# A nanobody against an ArsR-family regulator

Target, a bacterial transcriptional regulator of the ArsR family: MEFDSAISAFSALSQETRLQALRLLVKKGPGGLSAGALAEALGVSAPTMSFHLKELANAGLVLSRKTGRSVIYAADYAGVRALVDFLLADCCQGDPRLCGPYVIKEKQETAV

Starting nanobody: QVQLQESGGGLVQAGGSLRLSCAASGRTSSIITMGWFRQAPGKEREFVATVRWSDGNTVYADFVKGRFTLSRDNAKNMVYLQMNSLKPEDTAVYYCGALLLDFDEDDGGDDWYWGQGTQVTVSS

The predicted pose of the binder on its target:
Amino acid sequence: MEFDSAISAFSALSQETRLQALRLLVKKGPGGLSAGALAEALGVSAPTMSFHLKELANAGLVLSRKTGRSVIYAADYAGVRALVDFLLADCCQGDPRLCGPYVIKEKQETAV
Amino acid sequence: QVQLQESGGGLVQAGGSLRLSCAASGRTSSIITMGWFRQAPGKEREFVATVRWSDGNTVYADFVKGRFTLSRDNAKNMVYLQMNSLKPEDTAVYYCGALLLDFDEDDGGDDWYWGQGTQVTVSS
């Protein structure tokens, strides 16, 4: 992930509704939720929710698909993973206690 | 971690009014949204209205807009649903719900916490 992409992702997450929406979608899984369901759950208008979901999509954090007349949003798990990998690249000083379970992939590439 | 206690249901004639109340207790600092859902016999639970706890913004289902008003008392962790111009189609069990997003984890449960429900019956 390039620096400009990381900046865009963090800017998109630096807003209460967008952060809450991403957390709901991550927990929901690949099945996702409609913009309407997110608006109801988060107590915002449908146009406001659609704006926030567009911002998250533009930042590579959510995906959308059309199902009949509805648009379903889901977390882009590859995008979310890429952002976390960007933050933790070379940051742990080779010590898994600094990064905990996330470092397992980098620290234990030769592990079973 | 959150307990919800509903009250205010009952029997009313068409065109009448009822006011539902819901009190939240327990880990209420993590609530981001509270509101009301309803379930008629043989139907799925459906959205009625929610209020966003941080700013008080409310959202209503299309079928209740203009007839129902959701309000809150933040200090007491309560929400109220004022239901006016009630129709027989509004007959259902009304559930108070609270959405919590907390990283302390949820071992496979729903993010929503629900009350026991209160019956609203609207006679023609």

The site comprises helical target residues Glu16, Thr17, Gln20, Arg23, Leu24, Lys27 and Ala39 to Leu42, plus the loop from Gly43 to Ser45. The nanobody's CDR1 meets Gln20 and Ala41, its CDR2 spans Glu16, Thr17 and the stretch from Glu40 to Val44, and its CDR3 covers Gln20, Arg23, Leu24, Lys27 and Ala41. Numbering is sequential along each chain.

All structures and outcomes here come from computer prediction, with no laboratory measurement behind them. Each variant carries two nanobody edits and is compared with the parent, the best design up to that point.

## The CDR contacts around Gln20 and Ala41

Ile32→Val with Phe103→Leu is predicted to strengthen binding. In CDR1, the shorter Val32 still rests against target Gln20, and neighbouring Thr33 gains contact with target Leu42. In CDR3, Leu103 only grazes target Arg23, where the ring used to pack. Less bulk may let CDR1 settle closer, though neither edit can be credited alone. This variant becomes the parent.

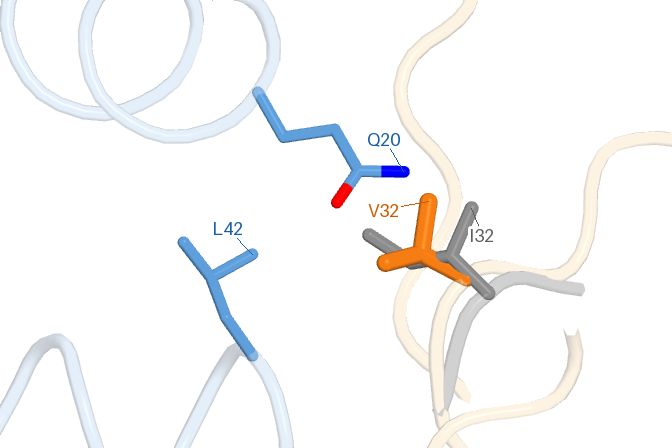
Ile32→Val near target Gln20 and Leu42, with old side chains in gray, new ones in orange and target residues in blue. Throughout, dashed lines are the polar contacts of just the one model drawn; the text follows the consensus of the predictions, so the two can differ.

Thr33→Val with Arg52→Leu is predicted to weaken binding sharply, and no reliable complex emerges. Thr33 hydrogen-bonds to the target's Ala41 backbone. CDR2's Arg52 forms a salt bridge with target Glu16 and hydrogen bonds with Thr17, Gln20 and the Leu42 backbone. Hydrocarbon side chains can supply none of these bonds, which probably explains the loss.

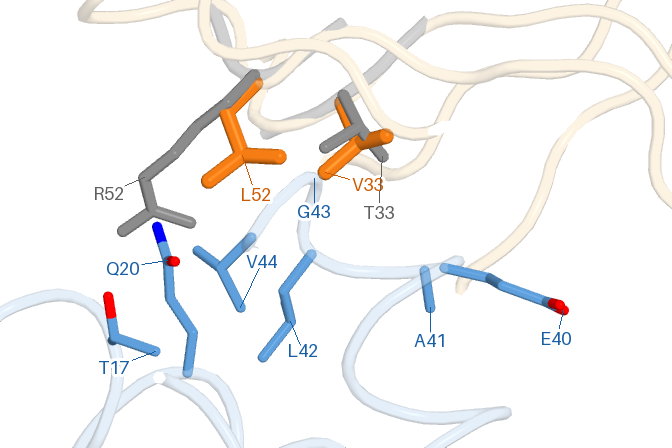
Arg52→Leu and Thr33→Val on the parent's pose, near target Thr17, Gln20 and Glu40 to Val44.

Ser54→Asn and Leu99→Ile together bring a large predicted weakening. In the parent, CDR2's Ser54 hydrogen-bonds to target Glu16, and CDR3's Leu99 lies against Leu24 and Ala41. The variant docks differently, with Asn54 at target Lys27 and Ile99 at Lys28 and Leu33. Even modest changes of shape seem able to unseat the original arrangement.

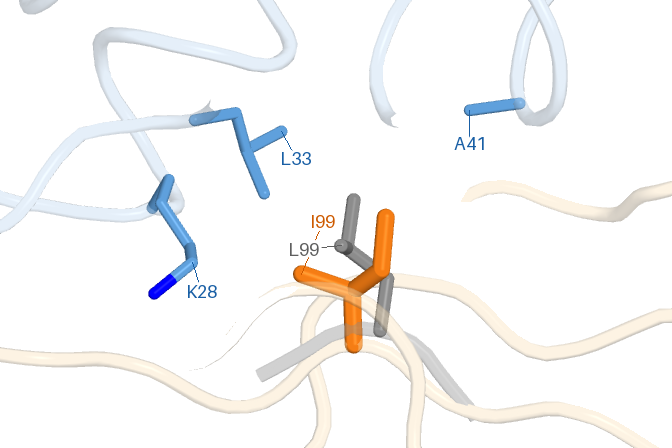
Leu99→Ile near target Lys28, Leu33 and Ala41, with the parent laid onto the variant's pose.

With Thr50→Tyr and Asn57→Ser, predicted binding is far weaker and the docking uncertain. These CDR2 residues hydrogen-bond to the target backbone, Thr50 at Glu40 and Asn57 at Gly43. Such bonds need precise spacing, so tyrosine may be too long and serine too short.

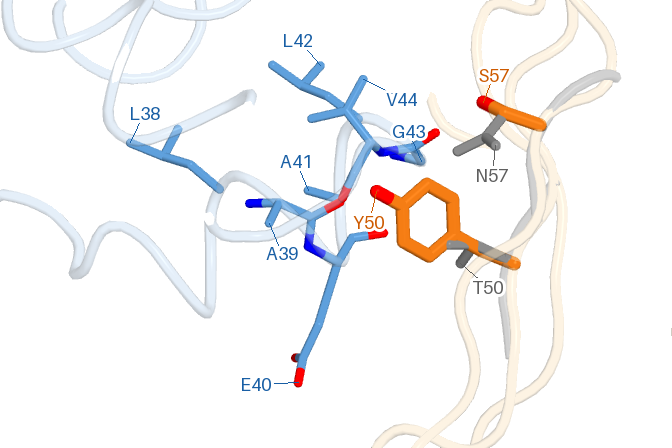
Thr50→Tyr and Asn57→Ser on the parent's pose, beside target Leu38 to Val44.

Val32→Ile plus Leu99→Trp is expected to weaken binding greatly, leaving no dependable pose. Isoleucine already sat against target Gln20 in the starting design, so suspicion falls on tryptophan, which may not fit leucine's place at target Leu24 and Ala41.

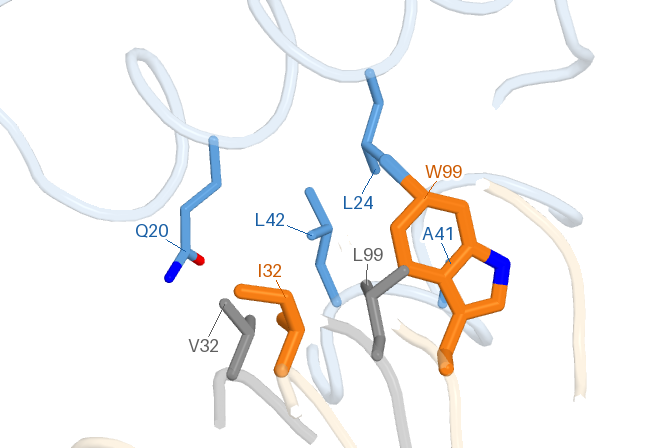
Leu99→Trp and Val32→Ile near target Gln20, Leu24, Ala41 and Leu42.

## The charged edges and the target's exposed backbone

Ser54→Lys with Asp111→Arg weakens predicted binding severely, and the nanobody has no clear placement. CDR3's Asp111 forms a salt bridge with target Lys27, where arginine would bring like charges together. Lys54 could in principle pair with target Glu16, but may be too long to replace serine's hydrogen bond.

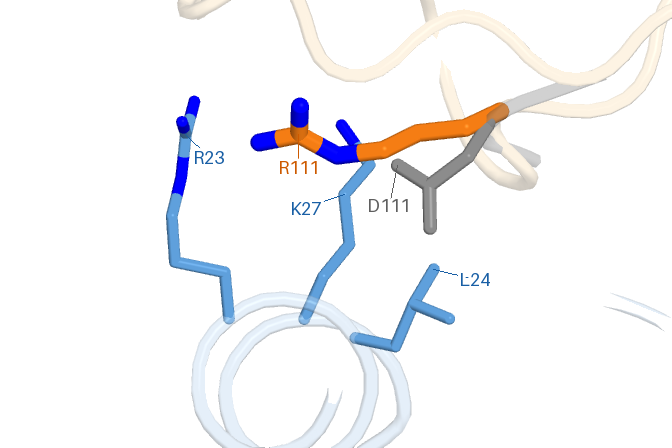
Asp111→Arg near target Arg23, Leu24 and Lys27.

For Asn57→Trp with Leu101→Val, the prediction is much weaker binding, without a trustworthy complex. Position 57 loses the amide that bonds to the target's Gly43 backbone. CDR3's Leu101 lies across target Gln20 and Leu24, which the shorter valine may not reach.

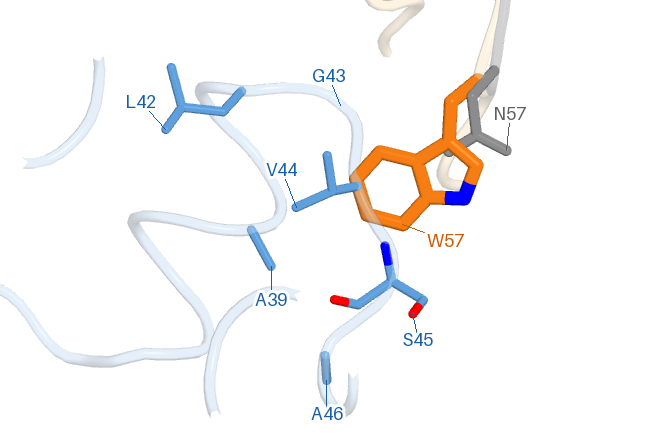
Asn57→Trp on the parent's pose, near target Ala39 and Leu42 to Ala46.

Val32→Thr with Thr33→Ser is predicted to weaken binding heavily, with no settled pose. Thr32 puts a hydroxyl where valine packs against target Gln20. Ser33 keeps a hydroxyl for the target's Ala41 backbone but loses a methyl near Ala41 and Leu42. The contacts alone do not explain so large an effect.

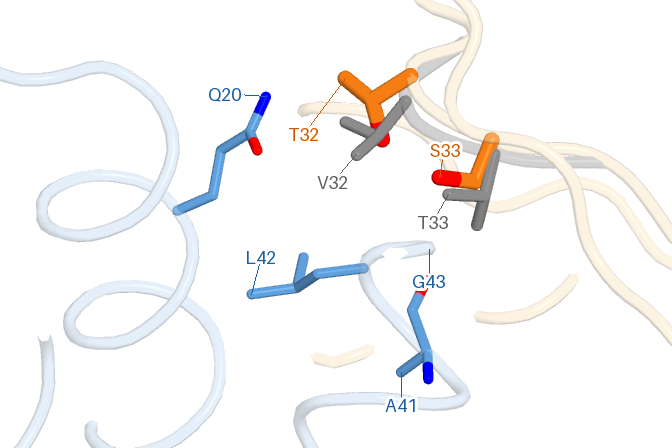
Thr33→Ser and Val32→Thr on the parent's pose, near target Gln20 and Ala41 to Gly43.

Thr50→Trp and Asp102→Thr cause a steep fall in predicted binding, and the docking becomes unreliable. Tryptophan probably crowds the spot where Thr50 bonds to the target's Glu40 backbone. CDR3's Asp102 bonds to target Arg23 through its own backbone, which threonine retains, although a favourable negative charge is lost.

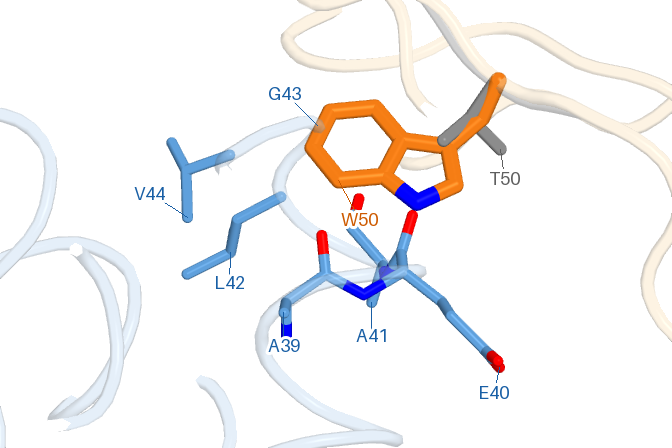
Thr50→Trp on the parent's pose, beside target Ala39 to Val44.

Pairing Ser54→Leu with Asp111→Glu is predicted to weaken binding greatly, and no convincing complex forms. Glutamate preserves the charge facing target Lys27, albeit on a longer arm. Leucine cannot hydrogen-bond to target Glu16, making it the likelier cause.

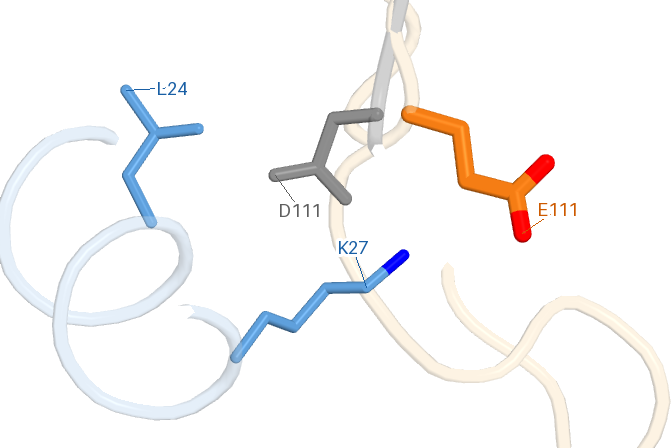
Asp111→Glu on the parent's pose, near target Leu24 and Lys27.

Arg52→Tyr with Ser54→Ile also gives far weaker predicted binding and no firm pose. Both parent residues engage target Glu16, and the edits remove the positive charge and the small hydroxyl that do so. Tyrosine is unlikely to reproduce arginine's further bonds to target Thr17, Gln20 and Leu42.

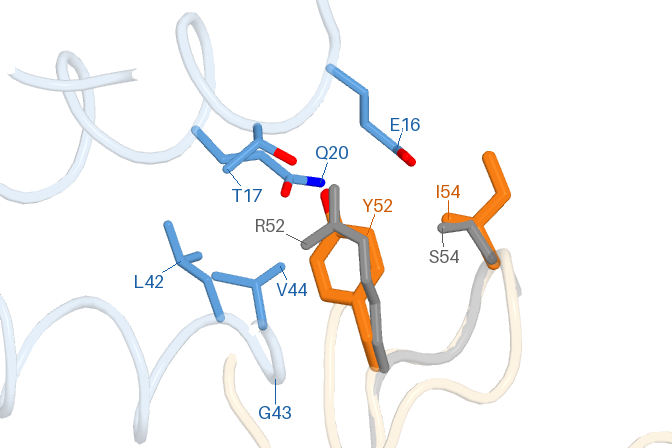
Arg52→Tyr and Ser54→Ile on the parent's pose, near target Glu16, Thr17, Gln20 and Leu42 to Val44.

## Ala41 and the helix face from Gln20 to Lys27

Thr33→Ser with Gly108→Lys is predicted to strengthen binding. Ser33 keeps the hydrogen bond to the target's Ala41 backbone while giving up the packing on Ala41 and Leu42, so the hydroxyl appears to matter more than the methyl. CDR3 position 108 has no lasting target contact before or after, and the contacts do not explain the gain. Serine's acceptance here points to Thr32 as the trouble in the earlier pairing. Both edits pass into the parent.

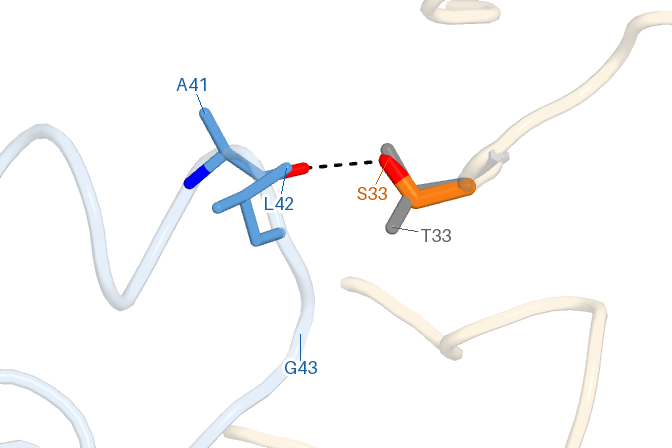
Thr33→Ser near target Ala41, Leu42 and Gly43.

Ser33→Gly with Leu99→Phe is expected to weaken binding sharply, leaving the pose unresolved. Glycine has no hydroxyl for the target's Ala41 backbone, and a rigid ring may fit poorly where Leu99 meets target Leu24 and Ala41.

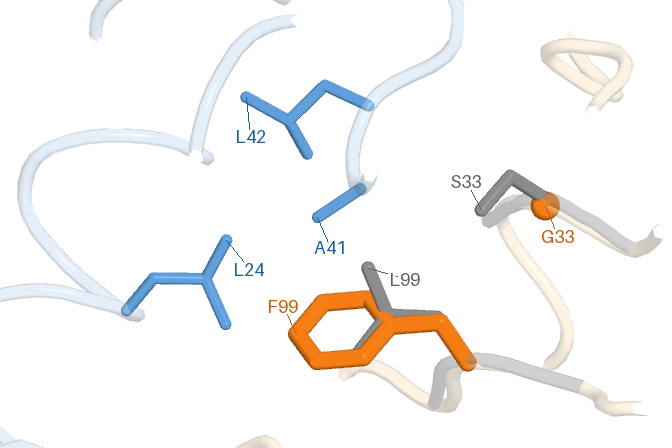
Leu99→Phe and Ser33→Gly on the parent's pose, near target Leu24, Ala41 and Leu42.

Predicted binding is much weaker with Thr50→His and Leu101→Tyr, and no credible pose remains. Histidine is another ring in place of threonine's short link to the target's Glu40 backbone. Tyrosine may overfill Leu101's place on target Gln20 and Leu24, disturbing its backbone bond to Arg23.

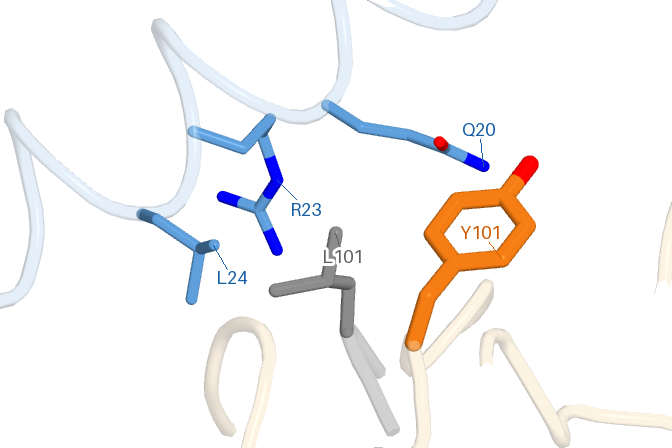
Leu101→Tyr on the parent's pose, near target Gln20, Arg23 and Leu24.

Ser33→Leu plus Leu99→Ile brings a large predicted loss of binding, with uncertain docking. Leu33 adds bulk and drops the hydroxyl that bonds to target Ala41. Ile99 branches closer to the backbone than leucine, which may spoil packing on target Leu24 and Ala41.

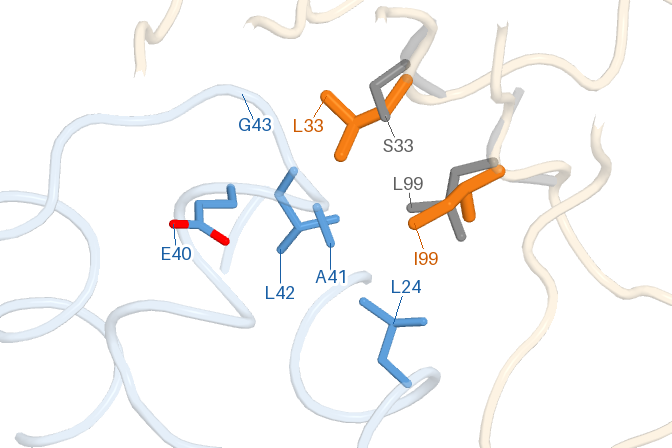
Leu99→Ile and Ser33→Leu on the parent's pose, near target Leu24 and Glu40 to Gly43.

Leu103→Met with Asp111→Pro is predicted to strengthen binding. Pro111 gives up the salt bridge to target Lys27 but packs against both Lys27 and Leu24, while Leu99 loses its Leu24 contact. Met103 only brushes target Arg23, where leucine packed in the parent. Proline may stiffen CDR3 and suit this nonpolar patch, though the two edits are not separated. This variant is the new parent.

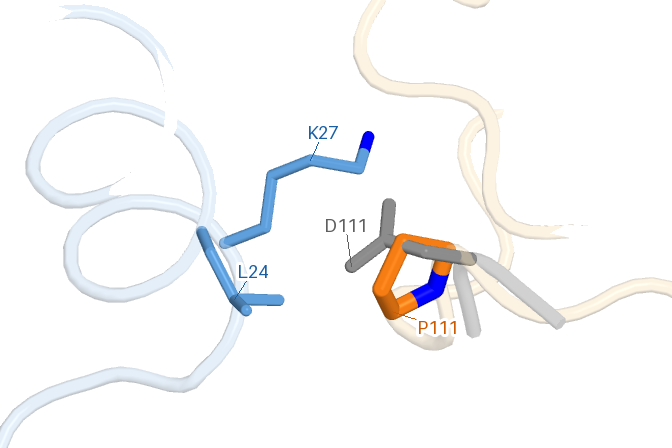
Asp111→Pro near target Leu24 and Lys27.

Val32→Leu with Asn57→Leu weakens predicted binding greatly, and the complex is poorly defined. Leu32 alters the shape presented to target Gln20, and Leu57 cannot make asparagine's bond to the target's Gly43 backbone.

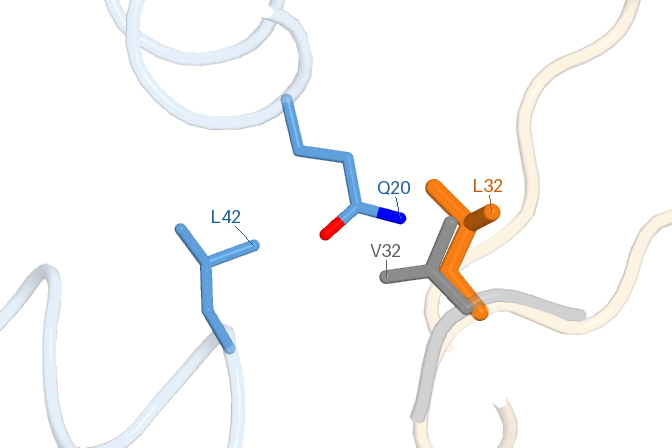
Val32→Leu on the parent's pose, near target Gln20 and Leu42.

Val32→Ser and Leu99→Phe are predicted to weaken binding severely, with no reliable pose. Serine offers little nonpolar surface to target Gln20, and phenylalanine may again be too bulky beside target Ala41.

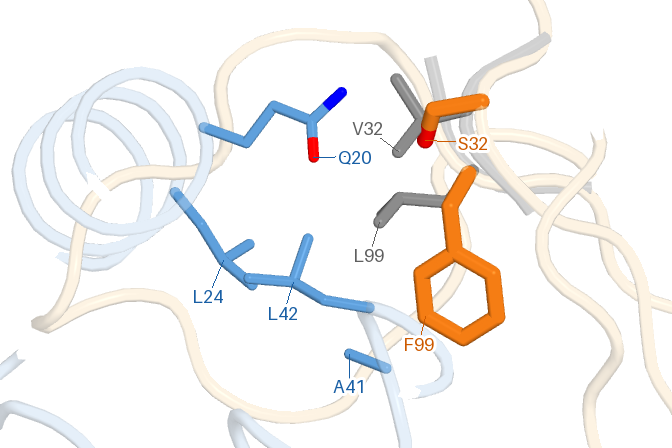
Leu99→Phe and Val32→Ser on the parent's pose, near target Gln20, Leu24, Ala41 and Leu42.

Leu99→Glu with Asp104→Ser yields far weaker predicted binding and no clear docking. CDR3's Asp104 has only a glancing contact with target Lys27. The likelier cause is Glu99, which would put a charge against the methyl group of target Ala41.

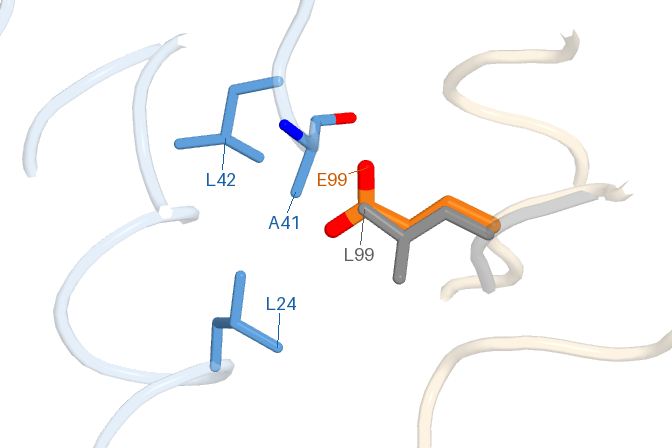
Leu99→Glu on the parent's pose, near target Leu24, Ala41 and Leu42.

## What the target wants from a binder

The best design carries Ile32→Val, Thr33→Ser, Phe103→Met, Gly108→Lys and Asp111→Pro. Its interface is modelled with confidence, and it is predicted to bind far more strongly than the starting nanobody.

Final sequence: QVQLQESGGGLVQAGGSLRLSCAASGRTSSIVSMGWFRQAPGKEREFVATVRWSDGNTVYADFVKGRFTLSRDNAKNMVYLQMNSLKPEDTAVYYCGALLLDMDEDDKGDPWYWGQGTQVTVSS

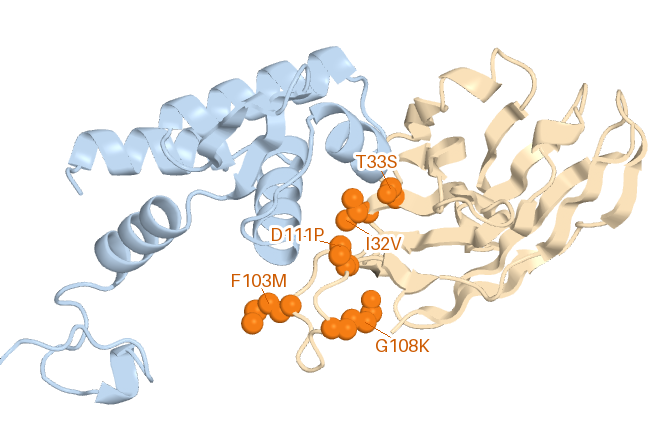
The final complex, with the target in pale blue, the nanobody in pale orange and side chains that differ from the start as orange spheres.

Because edits come in pairs, preferences at single positions are inferences. The predictions favor a polar network with exact reach. Nanobody Arg52 and Ser54 hold target Glu16, while Ser33, Thr50 and Asn57 bond to the target backbone at Ala41, Glu40 and Gly43.

Around that network, they favor nonpolar side chains of matching shape: nanobody Val32 on target Gln20, Leu99 on Ala41, Leu101 along Gln20, Arg23 and Leu24, and Pro111 on Leu24 and Lys27. Nanobody Phe47, Val59 and Trp112, never edited, add packing at target Glu40, Gly43 to Val44, and Ala41 respectively. The salt bridge to Lys27 appears dispensable, as does close packing from position 103.

The predictions argue against rings at nanobody position 50, polar residues at 32, loss of the hydroxyl at 33, and each replacement tried for Arg52, Ser54, Asn57, Leu99 and Leu101.